Client: The target is the hydrogenase 2-specific chaperone from Enterobacteriaceae.

Target sequence: MPDVINGLMQDPTPQLEAAFQAIADREMRELPFYRPQIPVRACGFQRFEQQWVGSMLTPWMLSLLVLPGPGETWQRRVVGEKLALRLPCGDVLFSVGEIDGCGQYLAASLMSPVDKHLTAEQMLDLAENSVRMALSLPVADASEPANPGRRALFRLPQRS

Starting minibinder: LRTLLILLFLIGLKAIEKGDKEKYKEVKKEFDEALEEFEEEVKKEDPESFYQLQFFKMMSRFLSSQAKQYFN

Here is the predicted structure of the unmutated complex.
């Protein structure tokens, strides 16, 4: 078992969609909370402070995901381990996940299971806007200058 | 209540995109009222609900930020 996870050089969207689609097809589609109208879609993946940040929408959940970016090396962690990361929006609790084809990632559950009253279009809008929200600075007063020295940079513990 | 908060969030963002300031004000008021009700429920529930509350609080702040940027 490798001790380190190397960063992904390109947008992880294709790999994530393929991996989660395989899980949907093999493991999840027979569960009562599975919503087949909701697509497997990786949304808004972009580089943020050397990592990949985006959201993952599936027929059973919406999560914010963080994956290692170009040139990054993560220490392998126990799946299910909790990590609090400081994002621009504030501190967010993540869990370590692992999936064939994408390695390890951090996931913050935004919705599990997917709300049965929301349409696919609404869920896709939420998935995209959740990324924008997660990477936005908190707003107490938009006329007040941001305090850059007070905003924590996105950090993983092994990068100290 | 969670569904309502999510729907109001998306409606609020659409109102901002359309420049409909009066619709935004109405939706934001409804969102914040629903958020207050949800917060009272979370005080009676487990820690998992605490993280959901933080998520909806982030939504409230994000709506305000987007409105200020767009309408100013």
């Amino acid at each position: 078992m490798p001790d380190v996870i190397n960063g992904l050089m390109q947008d992880p969207t294709p790999q994530l969609e393929a991996a989660f689609q395989a899980i949907a097809d093999r493991e999840m589609r027979e569960l009562p909370f599975y919503r087949p109208q909701i697509p497997v879609r990786a949304c808004g993946f972009q580089r943020f402070e050397q990592q990949w940040v985006g959201s993952m929408l599936t027929p059973w959940m919406l999560s914010l995901l963080v994956l290692p970016g170009p040139g990054e090396t993560w220490q392998r962690r126990v799946v299910g381990e909790k990590l609090a990361l400081r994002l621009p929006c504030g501190d967010v609790l993540f869990s370590v996940g692992e999936i064939d084809g994408c390695g390890q990632y951090l996931a913050a559950s935004l919705m599990s299971p997917v709300d049965k009253h929301l349409t696919a279009e609404q869920m896709l809008d939420l998935a995209e806007n959740s990324v924008r929200m997660a990477l936005s600075l908190p707003v107490a007063d938009a006329s007040e200058p941001a305090n850059p020295g007070r905003r924590a940079l996105f950090r993983l513990p092994q990068r100290s | 209540l969670r569904t309502l908060l999510i729907l109001l969030f998306l409606i609020g963002l659409k109102a901002i995109e359309k420049g409909d300031k009066e619709k935004y004000k109405e939706v934001k008021k409804e969102f914040d009222e629903a958020l207050e009700e949800f917060e009272e429920e979370v005080k009676k529930e487990d820690p998992e609900s605490f993280y959901q509350l933080q998520f909806f609080k982030m939504m409230s702040r994000f709506l305000s930020s987007q409105a200020k940027q767009y309408f100013n």

Consultant: All structures and shifts in binding here come from computed predictions of each variant's interface, not from measurements.

Client: What does p.Phe9Tyr/p.Leu10Lys do to the binder?

Consultant: Predicted affinity decreases, so the starting sequence remains the working design. Binder Phe9 and Leu10 originally share target Leu126, and the mutant has no reliable placement. Adding polarity around that leucine may be unfavorable.

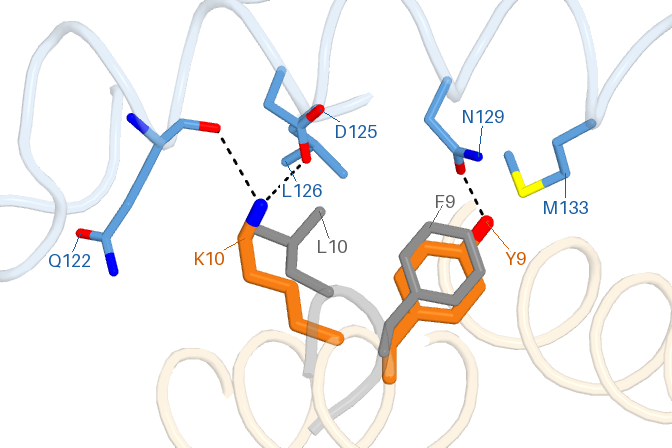
Binder p.Phe9Tyr/p.Leu10Lys near target Gln122, Leu126 and Asn129, with old side chains gray, new ones orange and target residues blue. In every panel, a dashed line is a polar contact in that particular model; the discussion ignores those that don't recur across predictions.

Client: And p.Gln52Ala/p.Phe62Arg?

Consultant: That pair is predicted to be severely damaging. Binder Gln52 has no consistent partner, whereas Phe62 rests against target Arg132 and Met133. The new arrangement is uncertain, but arginine would plausibly replace aromatic packing with charge repulsion.

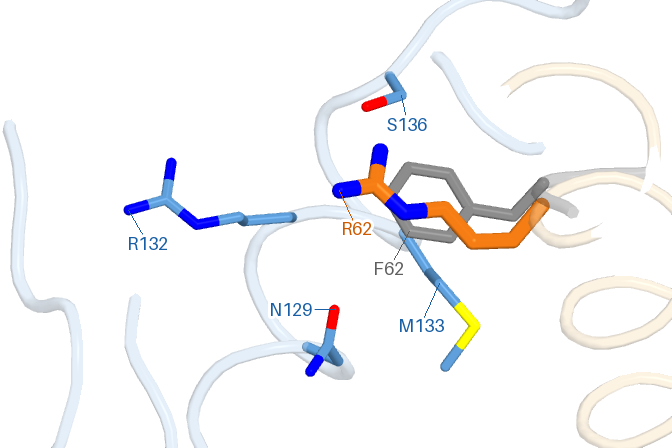
Binder p.Phe62Arg beside target Arg132 and Met133.

Client: How about p.Ile6Glu/p.Phe9Val/p.Phe55Val?

Consultant: Predicted affinity falls sharply. The original side chains cover target Leu110, Met111, Leu118, Leu126 and Met133. A charge and two smaller residues probably suit this oily surface poorly, though the mutant's contacts are unresolved.

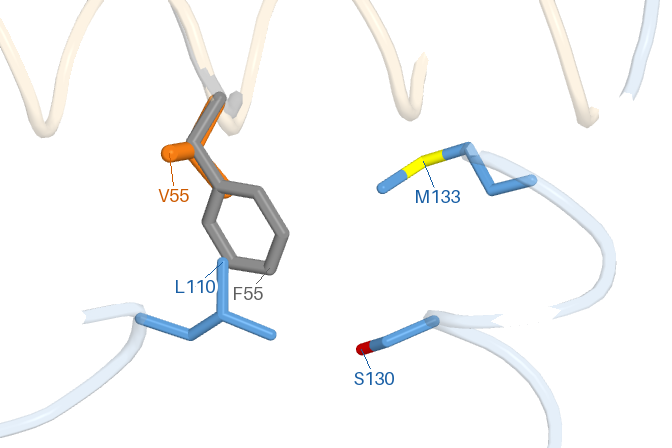
Binder p.Phe55Val, overlaid on the earlier design's pose, near target Leu110, Ser130 and Met133.

Client: What happens with p.Ile6Val/p.Phe55Leu?

Consultant: It lowers predicted affinity. Binder residue 6 loses target Met111, residue 55 loses target Met133, and binder Phe9 leaves target Asn129. Both replacements remain hydrophobic, so their combined loss of reach may matter.

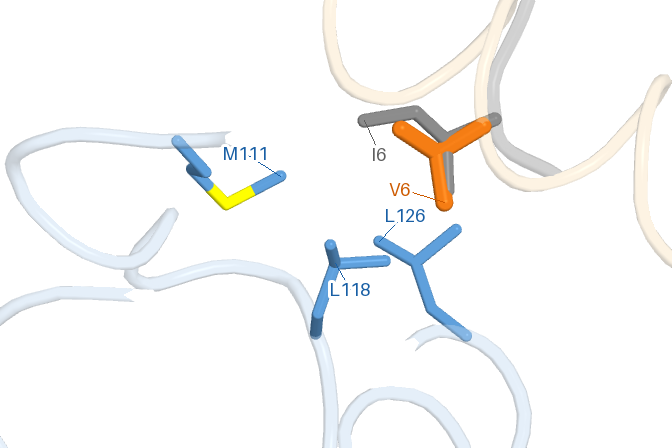
Binder p.Ile6Val among target Met111, Leu118 and Leu126.

Client: What about p.Leu13Tyr/p.Ser65Trp/p.Lys68Phe?

Consultant: These changes are predicted to be damaging. Beforehand, binder Leu13 meets target Asn129, binder Ser65 grazes target Val139, and binder Lys68 has no stable contact. With no dependable model of the mutant complex, the cause stays open.

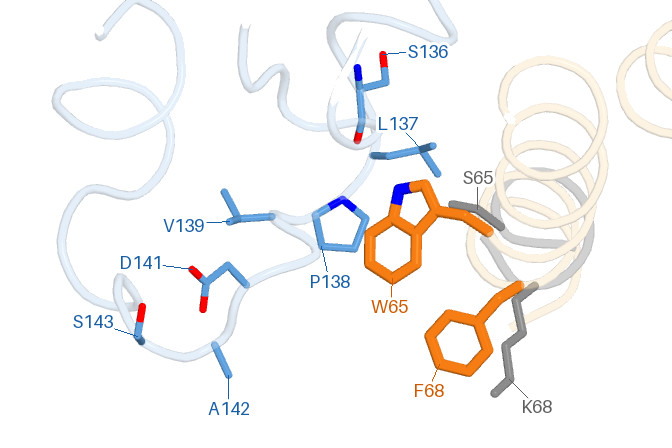
Binder p.Ser65Trp/p.Lys68Phe along target Leu137, Pro138 and Val139.

Client: And p.Thr3Met/p.Phe62Tyr?

Consultant: Predicted affinity decreases. Methionine does not keep binder Thr3's hydrogen bond to target Asp115, although it reaches target Met111. Binder Tyr62 retains target Met133 but loses Arg132. Either loss could contribute.

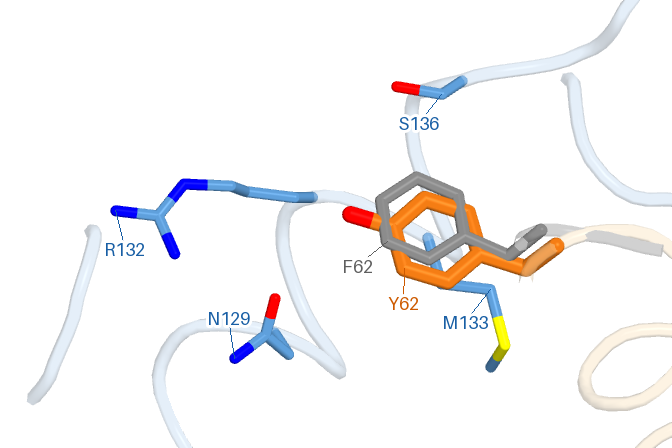
Binder p.Phe62Tyr near target Arg132 and Met133.

Client: What comes of p.Phe62Leu/p.Lys68Ser?

Consultant: A large drop in predicted affinity. Binder Lys68 has no regular partner to lose, which casts suspicion on removing the Phe62 ring from target Arg132 and Met133. The mutant cannot be placed with confidence, so that remains an inference.

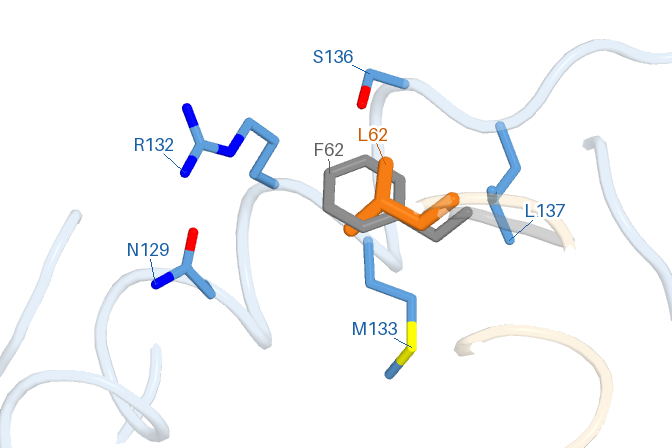
Binder p.Phe62Leu beside target Arg132, Met133 and Leu137.

Client: How does p.Gln52His/p.Phe62Tyr fare?

Consultant: It is predicted to be damaging. Binder residue 52 stays unengaged, while Tyr62 keeps target Arg132 and Met133 and adds Ser136. However, both Tyr62 mutants separate binder Phe9 from target Asn129 and binder Met58 from target Met133, suggesting the hydroxyl disturbs nearby packing.

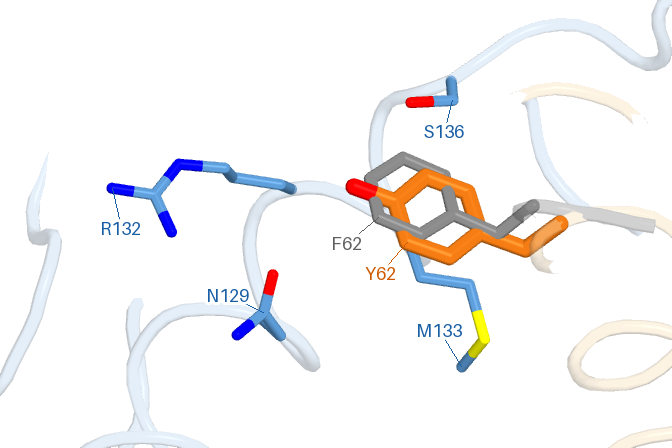
Binder p.Phe62Tyr with target Arg132, Met133 and Ser136.

Client: What about p.Tyr51Asp/p.Phe55Tyr?

Consultant: Predicted affinity increases greatly, and this mutant becomes the working design. Binder Tyr55 still lies against target Leu110 and Met133 and adds a hydrogen bond to Ser130, a polar spot among hydrophobic neighbors. Binder Asp51 gives up the old tyrosine's contact with target Leu93, while binder Arg61 gains a hydrogen bond to the backbone of target Pro138. The changes arrive together, so neither can take sole credit.

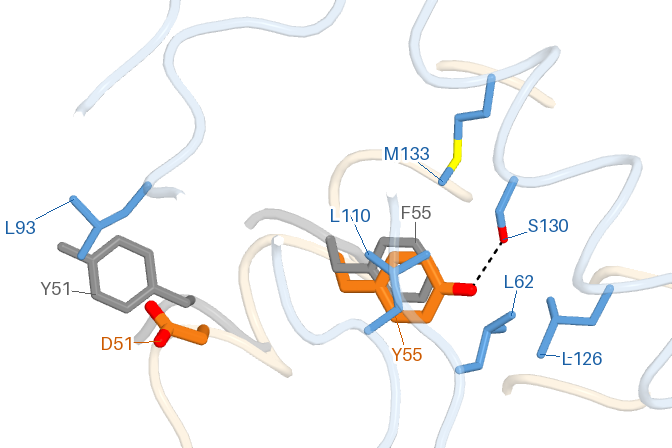
Binder p.Tyr51Asp/p.Phe55Tyr near target Leu93, Leu110, Ser130 and Met133.

Client: On that background, what does p.Met59Ile/p.Arg61Met do?

Consultant: It reduces predicted affinity. Binder residue 59 touches target Met133 either way. Binder Arg61 hydrogen-bonds to the backbone of target Cys89 and Pro138 and leans on Leu137, whereas methionine only brushes Cys89. Losing arginine's hydrogen-bond donors is a plausible cost.

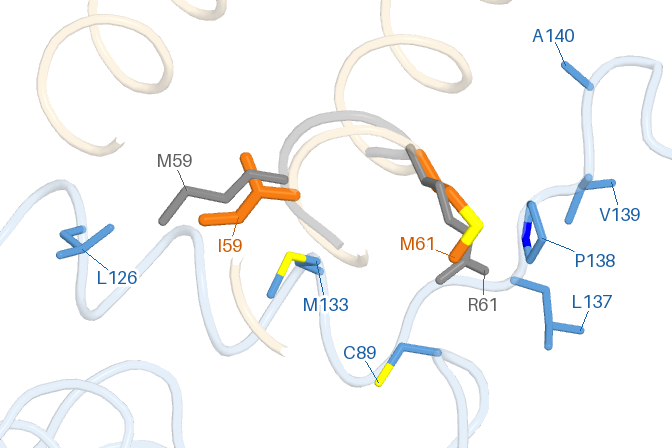
Binder p.Met59Ile/p.Arg61Met near target Cys89, Met133, Leu137 and Pro138.

Client: And p.Ile6Val/p.Phe62Leu?

Consultant: This combination is predicted to be very damaging. Binder Val6 again falls short of target Met111, and binder Leu62 keeps target Met133 but loses Arg132 and Leu137. Both Leu62 mutants fare badly, which suggests that a branched side chain cannot stand in for the flat ring.

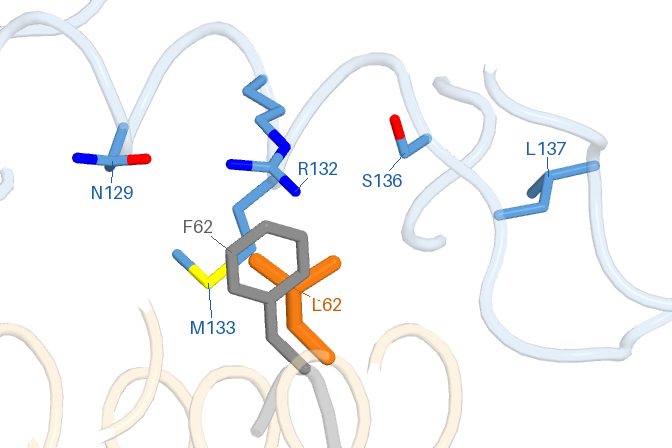
Binder p.Phe62Leu among target Arg132, Met133, Ser136 and Leu137.

Client: How about p.Leu13Gln/p.Met59Phe/p.Gln66Asp?

Consultant: Predicted affinity decreases steeply. Binder Gln13 trades packing for a hydrogen bond with target Asn129, binder Phe59 adds target Leu126, and binder Asp66 replaces a hydrogen bond to target Arg132 with a salt bridge. Binder Arg61 does lose its bond to target Pro138, but the contacts do not readily explain so large a fall.

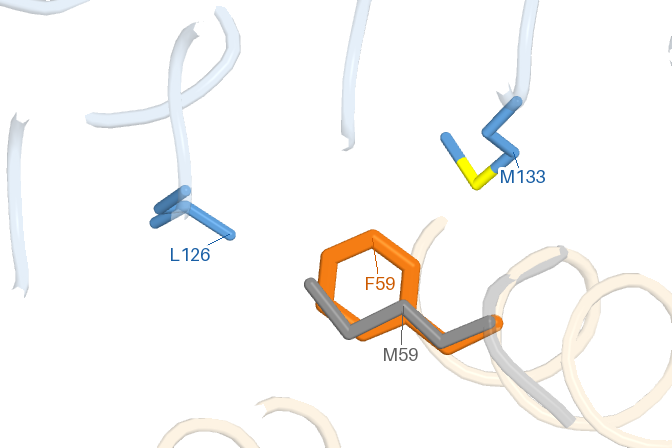
Binder p.Met59Phe beside target Leu126 and Met133.

Client: What happens with p.Tyr55Val/p.Phe62Ile?

Consultant: The pair is predicted to be severely damaging. In the working design both rings meet target Met133, with one extending to Leu110 and the other to Arg132 and Leu137. The mutant's position is uncertain, but short, branched side chains probably cannot span that surface.

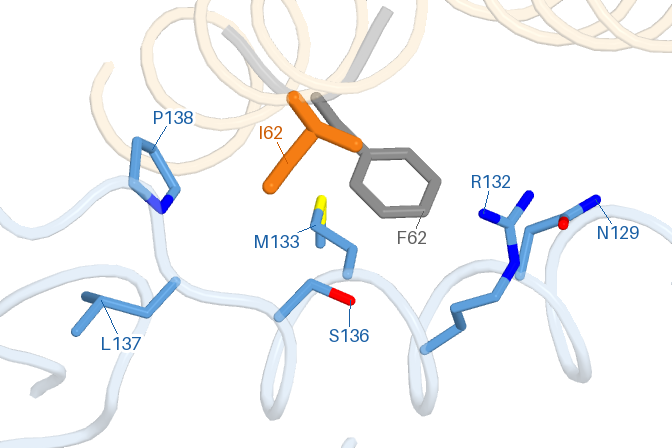
Binder p.Phe62Ile near target Arg132, Met133 and Leu137.

Client: And p.Leu10Ser/p.Leu13Ser?

Consultant: Predicted affinity is much lower. Binder Leu10 covers target Gln122, Asp125 and Leu126, and binder Leu13 covers target Asn129, but neither serine holds a contact. Even these mostly polar target residues appear to reward packing by a larger side chain. Serine may also weaken the binder's first helix.

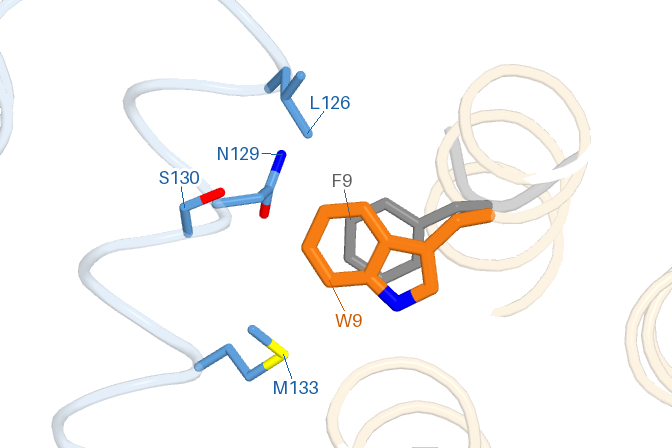
Binder p.Phe9Trp near target Leu126, Asn129 and Met133.

Client: That pair is out of turn, as p.Phe9Trp/p.Gln66Trp precedes it on the same working design. How does that mutant fare?

Consultant: It lowers predicted affinity, though less than the serines do. Binder Trp9 keeps target Leu126 and Asn129 and adds Met133, while binder Trp66 swaps a hydrogen bond to target Arg132 for packing. Binder Arg61 and Phe62 both leave target Leu137, so the extra bulk may displace other contacts. Neither the tryptophans nor the serines are carried forward.

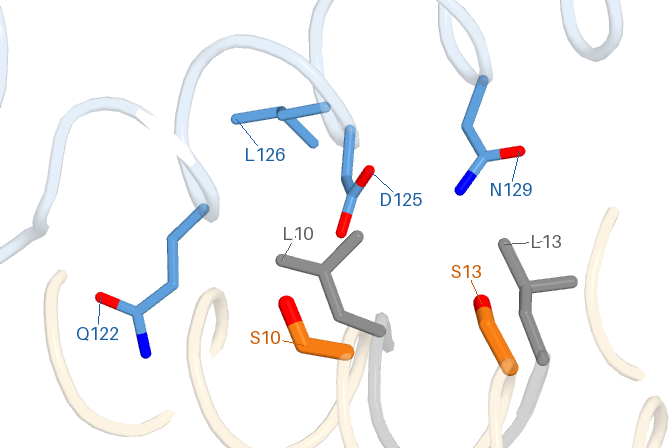
Binder p.Leu10Ser/p.Leu13Ser along target Gln122, Asp125, Leu126 and Asn129.

Client: What does p.Ile6Val/p.Met59Leu/p.Gln69Arg do?

Consultant: It is predicted to be advantageous, and all three changes enter the working design. Where binder Gln69 has no lasting contact, Arg69 hydrogen-bonds to the backbone of target Leu137, and binder Ser65 now bonds to that of target Val139. Binder Leu59 keeps target Met133, while binder Val6 loses target Met111. A firmer hold on the target loop may outweigh that loss.

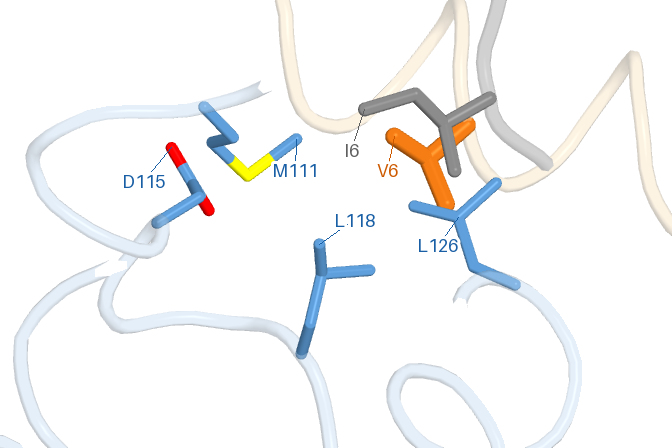
Binder p.Ile6Val near target Met111, Leu118 and Leu126.

Client: How about p.Thr3Trp/p.Gln52Val/p.Tyr55Gln?

Consultant: Predicted affinity drops sharply. Binder Trp3 forfeits the hydrogen bond to target Asp115. Binder Gln52, which by now touches target Met111 and bonds to the Ser112 backbone, gives way to a valine on target Leu110. Binder Gln55 bonds to the backbone of target Ser109 but leaves Ser130 and Met133, consistent with a need for a ring here.

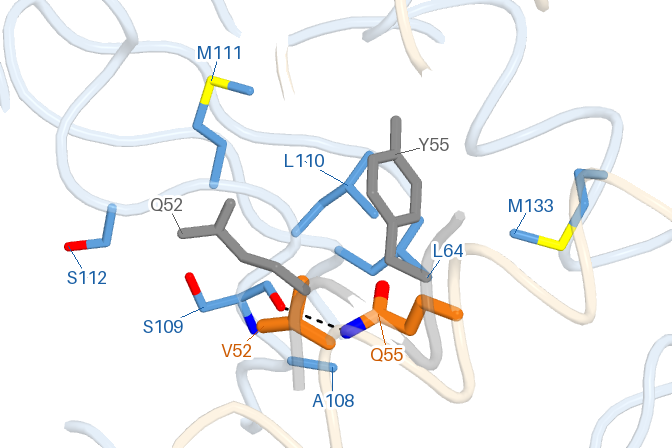
Binder p.Gln52Val/p.Tyr55Gln near target Ser109, Leu110, Met111, Ser112 and Met133.

Client: And p.Gln52Met/p.Tyr55Phe?

Consultant: Predicted affinity increases, and both changes are kept. Binder Met52 stays on target Met111 without the Ser112 bond. Binder Phe55 loses the hydrogen bond to target Ser130 but nestles against Leu110, Leu126, Ser130 and Met133. Hydrophobic packing apparently compensates for both bonds.

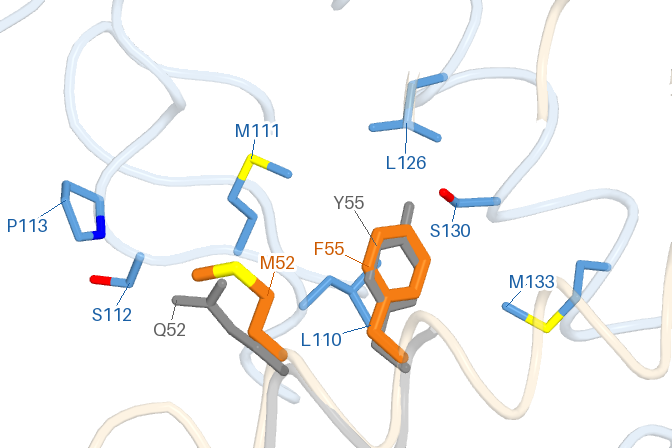
Binder p.Gln52Met/p.Tyr55Phe among target Leu110, Met111, Leu126, Ser130 and Met133.

Client: Which design comes out best overall?

Consultant: That last one, with predicted affinity far above the start. Its net changes are p.Ile6Val/p.Tyr51Asp/p.Gln52Met/p.Met59Leu/p.Gln69Arg.

Final minibinder: LRTLLVLLFLIGLKAIEKGDKEKYKEVKKEFDEALEEFEEEVKKEDPESFDMLQFFKMLSRFLSSQAKRYFN

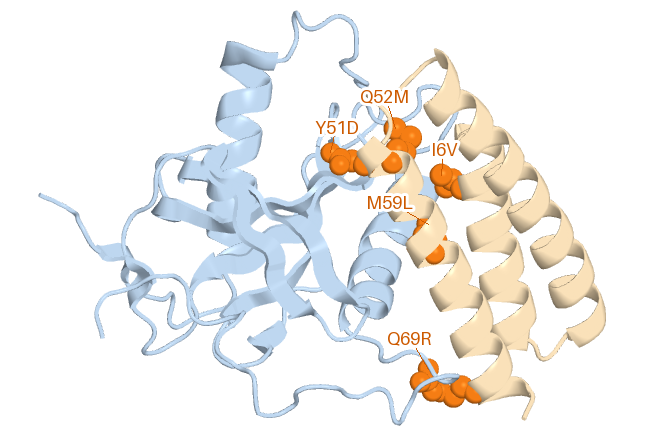
The final complex, with the target pale blue, the binder pale orange and side chains that differ from the start as orange spheres.

Client: What does this target want from a binder?

Consultant: The predictions favor hydrophobic cover for target Leu110, Met111, Leu118, Leu126 and Met133. On the binder's third helix, that means an aromatic ring at 55 and phenylalanine at 62, supported by Met52, Met58 and Leu59. The first helix supplies Val6 or Ile6, Phe9, and leucines at 7, 10 and 13. At the edges, the favored design has hydrogen bonds from binder Thr3 to target Asp115, and from binder Ser65 and Arg69 to the target's loop backbone.

The predictions disfavor mutants that remove the ring at binder position 55, replace Phe62, or put polar residues at 6 or 10. Extra bulk or a new salt bridge is no guarantee of a predicted gain. Since every mutant combines changes, these single-position preferences remain inferences.